The binder covers a patch of loops and flanking helices on a CGGC domain-containing protein from Bilophila, centred on a loop of glycine, cysteine and proline. All structures and binding outcomes here are computed, and none comes from an assay.

Target sequence: MKVGIIRCQQTEDLCPGTGDFAAVEKKSGAFETLGDCTIVGFVSCGGCPGSKAIARAQALMDRGAQAIALATCITKGNPSGFPCPNRDSILQALRKKCKEVSVLEYTH

Starting minibinder, 86 residues: GEEEDREIYGEIFKAELKFVKKLIEFLPDRERRARRLLREVYEILLRAIERDEADQRVSDEVSELMQEVFRLLAGTGFRQRWAAAQ

Structure prediction before any mutation:
Amino acid sequence: MKVGIIRCQQTEDLCPGTGDFAAVEKKSGAFETLGDCTIVGFVSCGGCPGSKAIARAQALMDRGAQAIALATCITKGNPSGFPCPNRDSILQALRKKCKEVSVLEYTH
Amino acid sequence: GEEEDREIYGEIFKAELKFVKKLIEFLPDRERRARRLLREVYEILLRAIERDEADQRVSDEVSELMQEVFRLLAGTGFRQRWAAAQ
């Protein structure tokens, strides 16, 4: 399964994505039940309020992503303690605009 | 279409408006420049919501201002203080 990952722009200096890549490689977290996954893209949300994340998800789909994952830094606020205030709205928008793919609410 | 996009942007803008208000209330008075930019973001979001004009262009303007806010707050201990208050 080809996976595109969207992470928080505001916390990128704290979390360069190693946990997300490790979760895919080890088949842990959100990837425990998905079989073999390949990361085809890893991009930031584009900044608050996060609406650029929708267009970035579409770009990942255009490049073959079969799933879009919102990284745990967005949805759970790990490790910063700073979850995205728009996470629910972004998830809802992704499900409306990206009906052809699985939307994963976290990575690890 | 454009109507679906406006609905999507509108919901995102409403969530961001709440966040911006909390940031304004949270920041100490000495963070005057960040607070001033946040008030500007608040007005932009509010006008867009009230006029049903939330779109990608307004979102890009908000994103640039918010990036500047977080740049001003970098190195101030803001993230640690915010996380502790949640």
């Amino acid at each position: 399964m080809k996976v595109g990952i969207i992470r928080c722009q505001q916390t990128e200096d704290l979390c360069p994505g190693t946990g997300d890549f490790a979760a895919v490689e080890k088949k842990s977290g959100a990837f425990e039940t998905l079989g073999d996954c390949t990361i085809v893209g890893f991009v930031s949300c584009g900044g608050c309020p996060g609406s650029k994340a929708i267009a970035r998800a579409q770009a990942l789909m255009d490049r073959g992503a079969q799933a879009i994952a919102l990284a745990t830094c967005i949805t759970k606020g790990n490790p910063s303690g700073f979850p995205c205030p728009n996470r629910d709205s972004i998830l809802q928008a992704l499900r409306k605009k990206c009906k052809e793919v699985s939307v994963l609410e976290y990575t690890h | 279409g454009e109507e679906e996009d406006r609905e999507i942007y509108g919901e995102i803008f409403k969530a961001e408006l709440k966040f911006v208000k909390k940031l304004i209330e949270f920041l100490p008075d000495r963070e005057r420049r960040a607070r001033r930019l946040l008030r500007e973001v608040y007005e932009i979001l509010l006008r867009a919501i009230e006029r049903d004009e939330a779109d990608q262009r307004v979102s890009d303007e908000v994103s640039e201002l918010m990036q500047e806010v977080f740049r001003l707050l970098a190195g101030t201990g803001f993230r640690q203080r915010w996380a502790a208050a949640q």

Binder helices 1 and 3 meet over target P49, and helix 4 reaches target F82. This design is the first reference, and a mutant replaces the reference only when predicted to bind better.

Consider S63Y with M66I, in helix 3, where S63 hydrogen-bonds to the backbone of target C48 and M66 rests against the same residue. Predicted affinity is lowered relative to the reference. The mutant cannot be placed reliably on the target, so no contacts explain the loss.

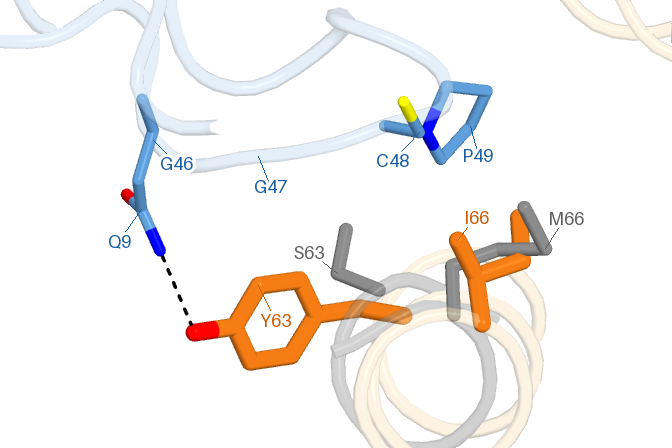
S63Y and M66I near target Q9 and G46 to P49, with old side chains gray, new ones orange and target residues blue. Only one of the repeated predictions is pictured each time, with dashes for its possible hydrogen bonds; the text counts only contacts that most of the models share.

F13E replaces a helix 1 ring that lies against target P49. Mutant and reference are predicted to bind about the same. E13 finds no lasting partner, which suggests that the ring contributes little. F13 stays.

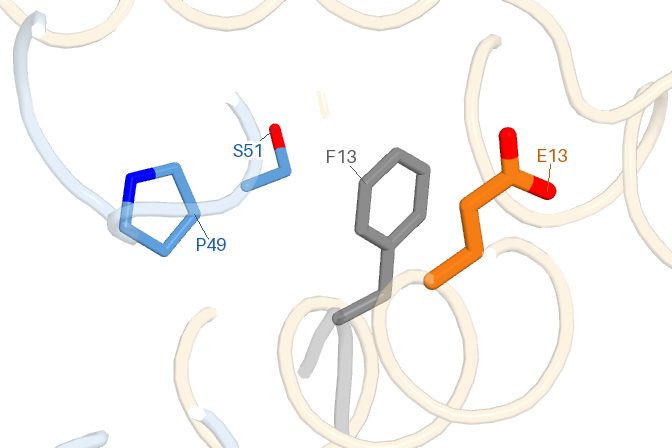
F13E beside target P49 and S51.

A15R and A83E change two alanines, which touch target N86 and G81 respectively. After these mutations, computed affinity is lower. No dependable binding geometry emerges. Long, charged side chains may fit poorly here, but neither can be singled out.

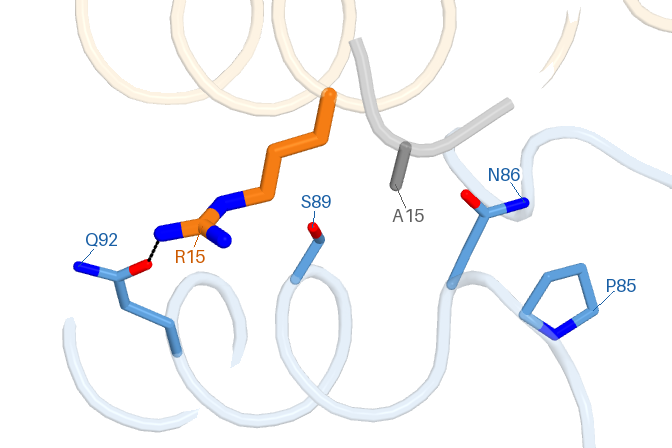
A15R with target P85, N86, S89 and Q92.

F70, in helix 3, sits against target Q10 and F82. If F70Y is made, binding is expected to be far better. Y70 keeps both partners and adds target C48. Binder S63 gains a backbone-to-backbone hydrogen bond with that cysteine, while binder R79 trades its salt bridge to target D13 for a hydrogen bond to Q10 and contact with F82. The hydroxyl may suit this partly polar site. This mutant becomes the reference.

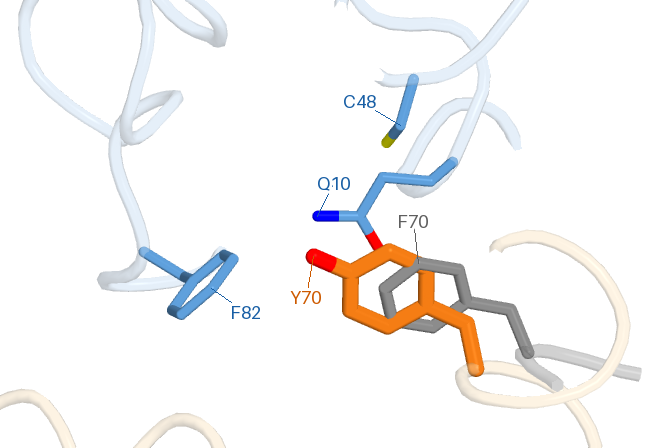
F70Y among target Q10, C48 and F82.

E16D shortens a helix 1 residue that touches target P49 and hydrogen-bonds to N86, while Y70F alters the ring against target Q10, C48 and F82. Following both, the target is predicted to be bound far worse. D16 keeps P49 but bonds to target S51 instead of N86, and F70 loses F82. Undoing the tyrosine could account for much of the drop.

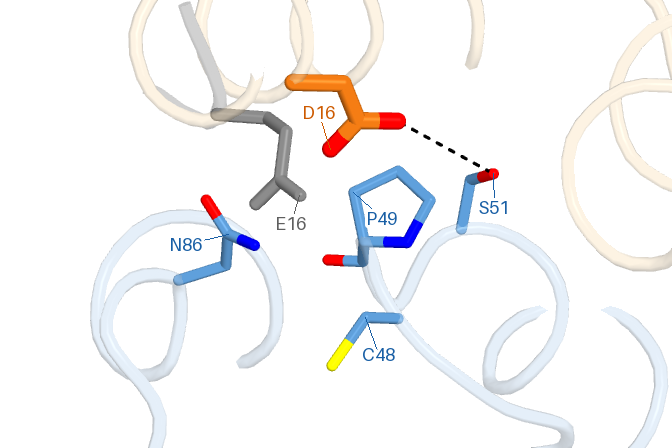
E16D with target C48, P49, S51 and N86.

Binder S59 hydrogen-bonds to target S51, and binder V62 touches target P49. Given S59F and V62Y, the mutant is expected to fall far short of the reference. F59 spreads over target G47, C48, P49 and K52, and Y62 stays on P49, but binder S63 loses both hydrogen bonds to target C48. The two rings probably crowd the loop.

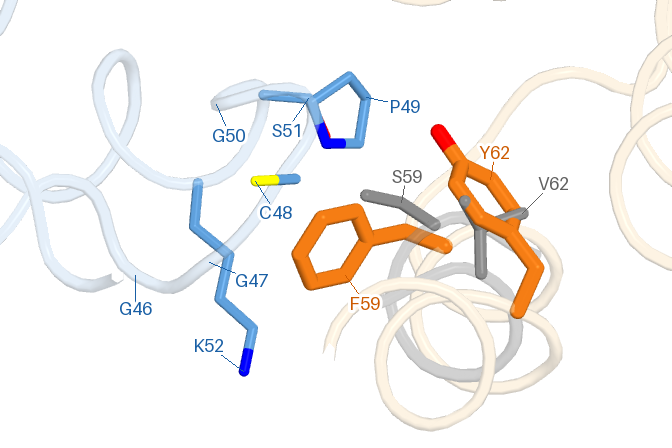
S59F and V62Y along target G46 to K52.

Consider E16Q with S59N, where E16 engages target P49 and N86, and S59 bonds to target S51. Predicted affinity is raised. Q16 preserves the glutamate's contacts, while N59 adds contact with target P49 and a hydrogen bond to the S51 backbone. A small amide plausibly suits this exposed backbone, though removing the charge at binder position 16 may also help. Both mutations enter the reference.

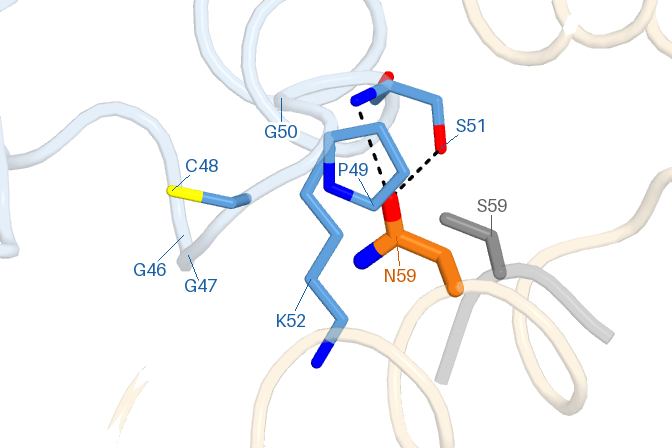
S59N along target G46 to K52.

Q56L changes a helix 3 glutamine that only grazes target K52 and A55. Set against the reference, the mutant is predicted to bind tighter. L56 settles against target S51 and K52, and binder I12 reaches target I54, although binder N59 gives up one hydrogen bond. Leucine probably offers better nonpolar cover for the lysine's hydrocarbon stem. Q56L is carried forward.

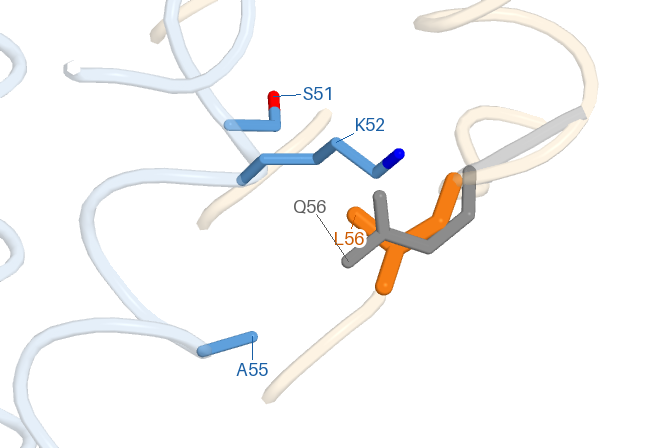
Q56L beside target S51, K52 and A55.

Binder S63 touches target G47 and shares a backbone hydrogen bond with C48, while binder Y70 meets target Q10 and F82. If S63H and Y70F are made, binding is expected to be far poorer. Those contacts survive and H63 adds a hydrogen bond to target Q9, while the bond from binder R79 shifts to the backbone of target Q10. The missing hydroxyl may be responsible, leaving the histidine's effect unclear.

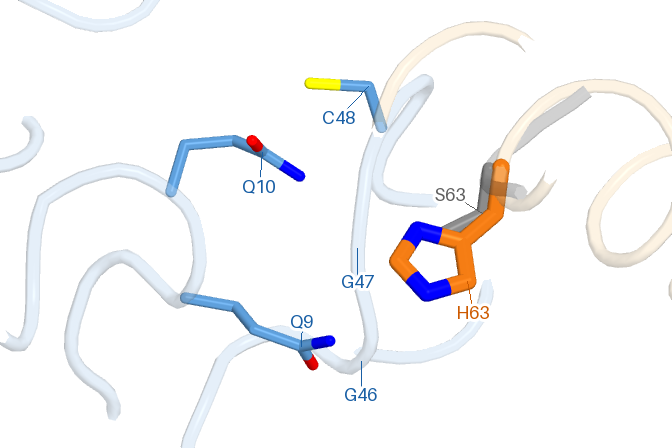
S63H with target Q9, Q10 and G46 to C48.

I12, in helix 1, nestles among target P49, I54 and S89. Following I12R, modelled binding is far worse than the reference's. R12 hydrogen-bonds to target S89 and the G50 backbone but leaves I54, and binder I8 loses target A93 and K97. The new polar bonds apparently cannot repay the disrupted hydrophobic packing.

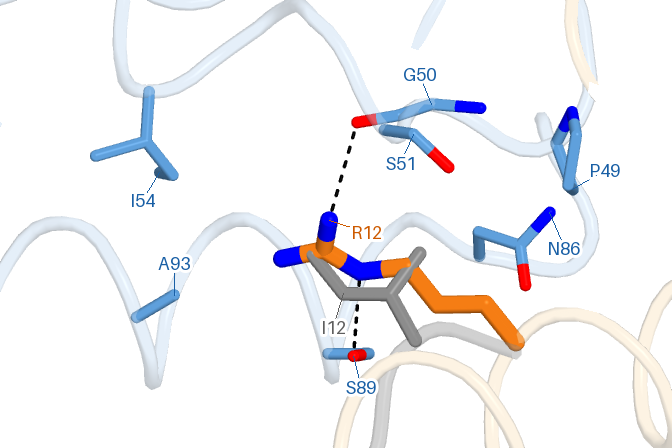
I12R among target P49, G50, I54, N86 and S89.

Binder E11 only brushes target S89, whereas binder D60 forms a salt bridge with target K52. Given E11Q and D60Y, the mutant is expected to roughly equal the reference. Q11 remains marginal and Y60 holds no stable contact, so the salt bridge seems dispensable. Neither mutation is kept.

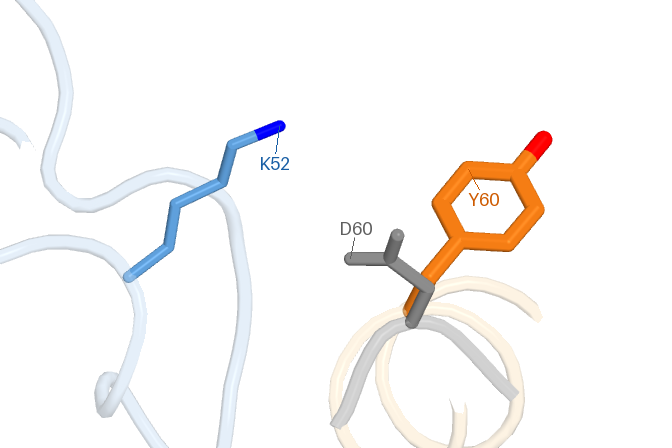
D60Y beside target K52.

Consider D60Q alone, which removes the charge paired with target K52. Predicted affinity is essentially neither raised nor lowered. Q60 still lies against the lysine and hydrogen-bonds to it, again suggesting that charge matters little here. D60 stays.

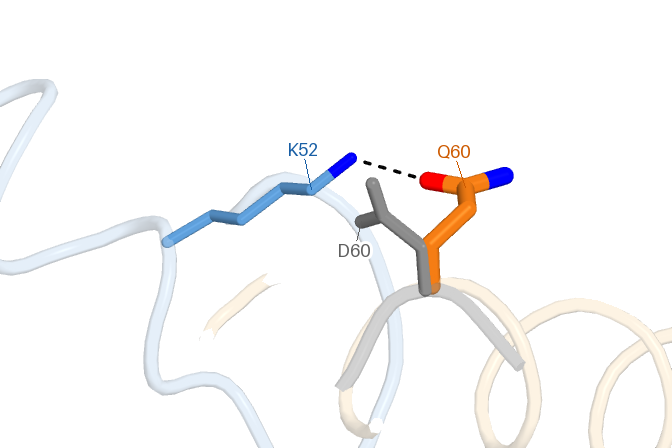
D60Q beside target K52.

L65K changes a helix 3 residue with no persistent target contact, and Y70F changes the ring on target Q10 and F82. This mutant is predicted to bind more weakly than the reference. K65 also finds no partner and F70 keeps both, so the contacts leave the loss unexplained.

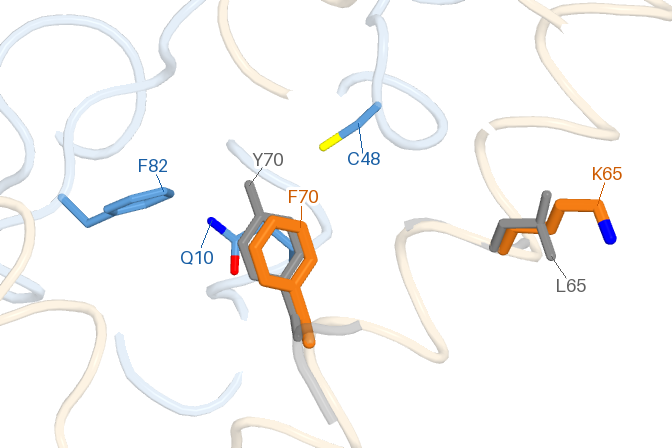
Y70F and L65K with target Q10, C48 and F82.

Y70F by itself removes just the hydroxyl from the ring against target Q10 and F82. After this mutation, computed affinity is far lower. F70 touches the same two residues. The comparison isolates the hydroxyl as important, although no hydrogen bond from it to the target appears that would explain why.

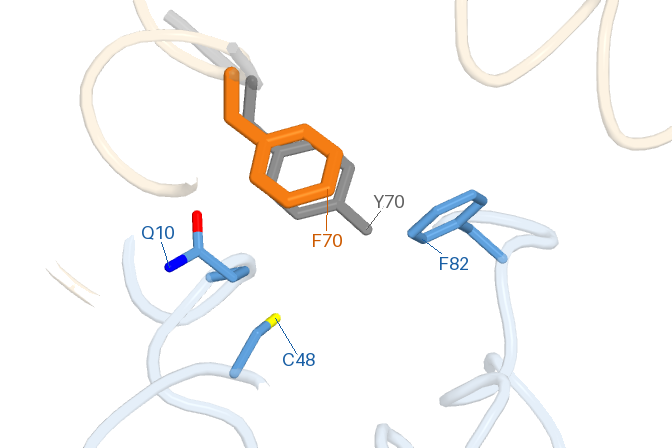
Y70F with target Q10, C48 and F82.

Binder Q16 touches target P49 and hydrogen-bonds to N86, while binder N59 touches target P49 and S51 and bonds to the latter's backbone. If Q16S and N59R are made, binding is expected to be far poorer. S16 keeps only its backbone bond to N86, R59 keeps only packing against S51, and binder L56 loses target S51 and K52. Arginine may be too long for this spot, though its effect is not isolated.

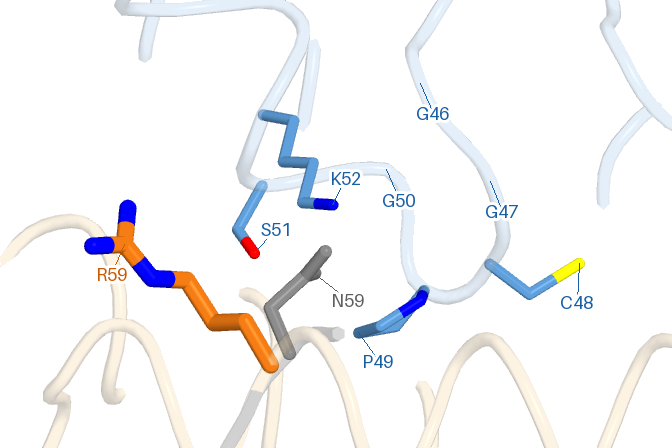
N59R along target G46 to K52.

Q16G removes the side chain that meets target P49 and N86. Following this mutation, the target is predicted to be bound about as well as by the reference. G16 scarcely reaches either residue, but binder I12 gains target G50, S51 and A93, perhaps compensating. This tolerance points toward N59R as the main liability in the previous mutant. Q16 stays.

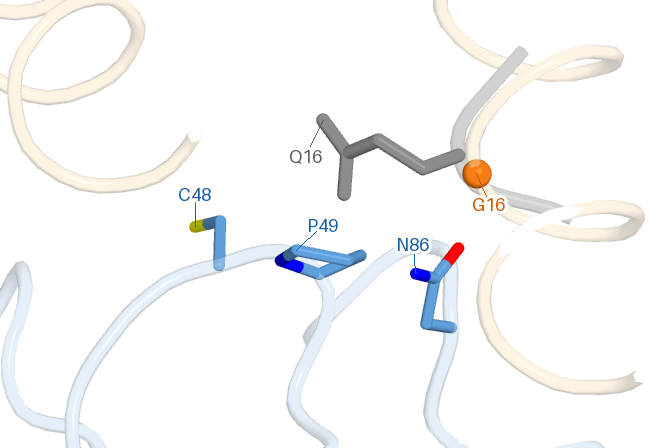
Q16G with target C48, P49 and N86.

In helix 1, I8 lies against target A93, K96 and K97, and F13 against target P49. Given I8F and F13M, the mutant is expected to fall short of the reference. F8 keeps A93 but swaps the lysines for target S51, I54 and I90, M13 makes only glancing contact, and binder L56 loses target K52. Since F13E is tolerated in the starting design, the bulky F8 is the likelier cause.

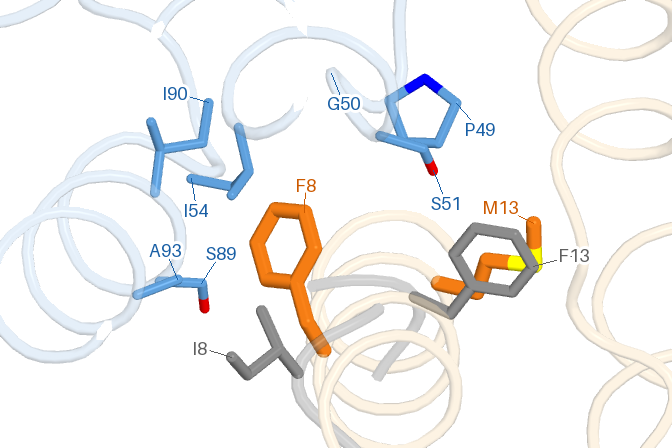
I8F and F13M with target P49, S51, I54, I90 and A93.

Consider Y70L, which puts an aliphatic side chain in place of the ring on target Q10 and F82. Predicted affinity is greatly lowered. L70 retains Q10 but loses F82, and binder R79 loses its hydrogen bond to target Q10. Leucine lacks the hydroxyl and probably also the reach to span this site.

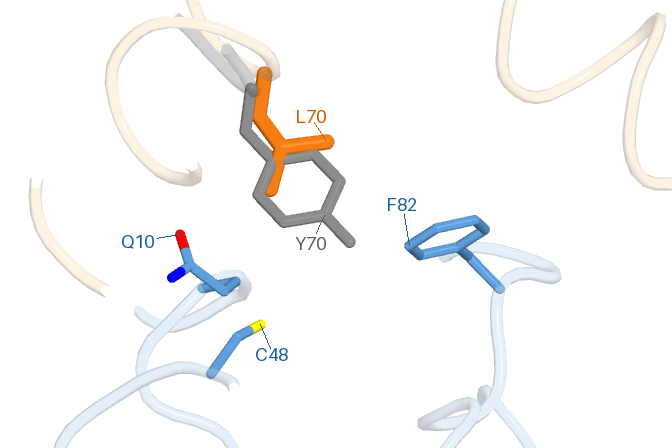
Y70L with target Q10, C48 and F82.

The best design overall carries E16Q, Q56L, S59N and F70Y. It is predicted to bind far better than the start, with a confidently modelled interface.

Final sequence: GEEEDREIYGEIFKAQLKFVKKLIEFLPDRERRARRLLREVYEILLRAIERDEADLRVNDEVSELMQEVYRLLAGTGFRQRWAAAQ

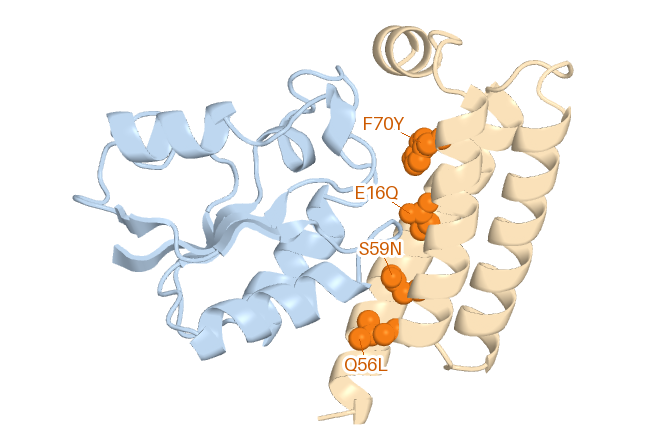
The final complex, with the target pale blue, the binder pale orange and side chains that differ from the start as orange spheres.

Against this target, the predictions most clearly favor tyrosine at binder position 70, beside target Q10 and F82, where neither phenylalanine nor leucine substitutes. Binder F19, F78, R79 and W82 also surround target F82, though their contributions are untested. Aliphatic side chains are favored along the target's helices: I12 among target P49, I54 and S89, L56 on target S51 and K52, and probably I8 against target A93.

Along the central loop, the predictions lean toward small polar residues that bond to the target's backbone, as binder N59 and S63 do, although that evidence comes from paired mutations. Binder positions 13, 16 and 60 each tolerate losing their contacts. The predictions argue against arginine at position 12 and, less certainly, against bulky replacements at 59, 62 and 63, even when these add contacts.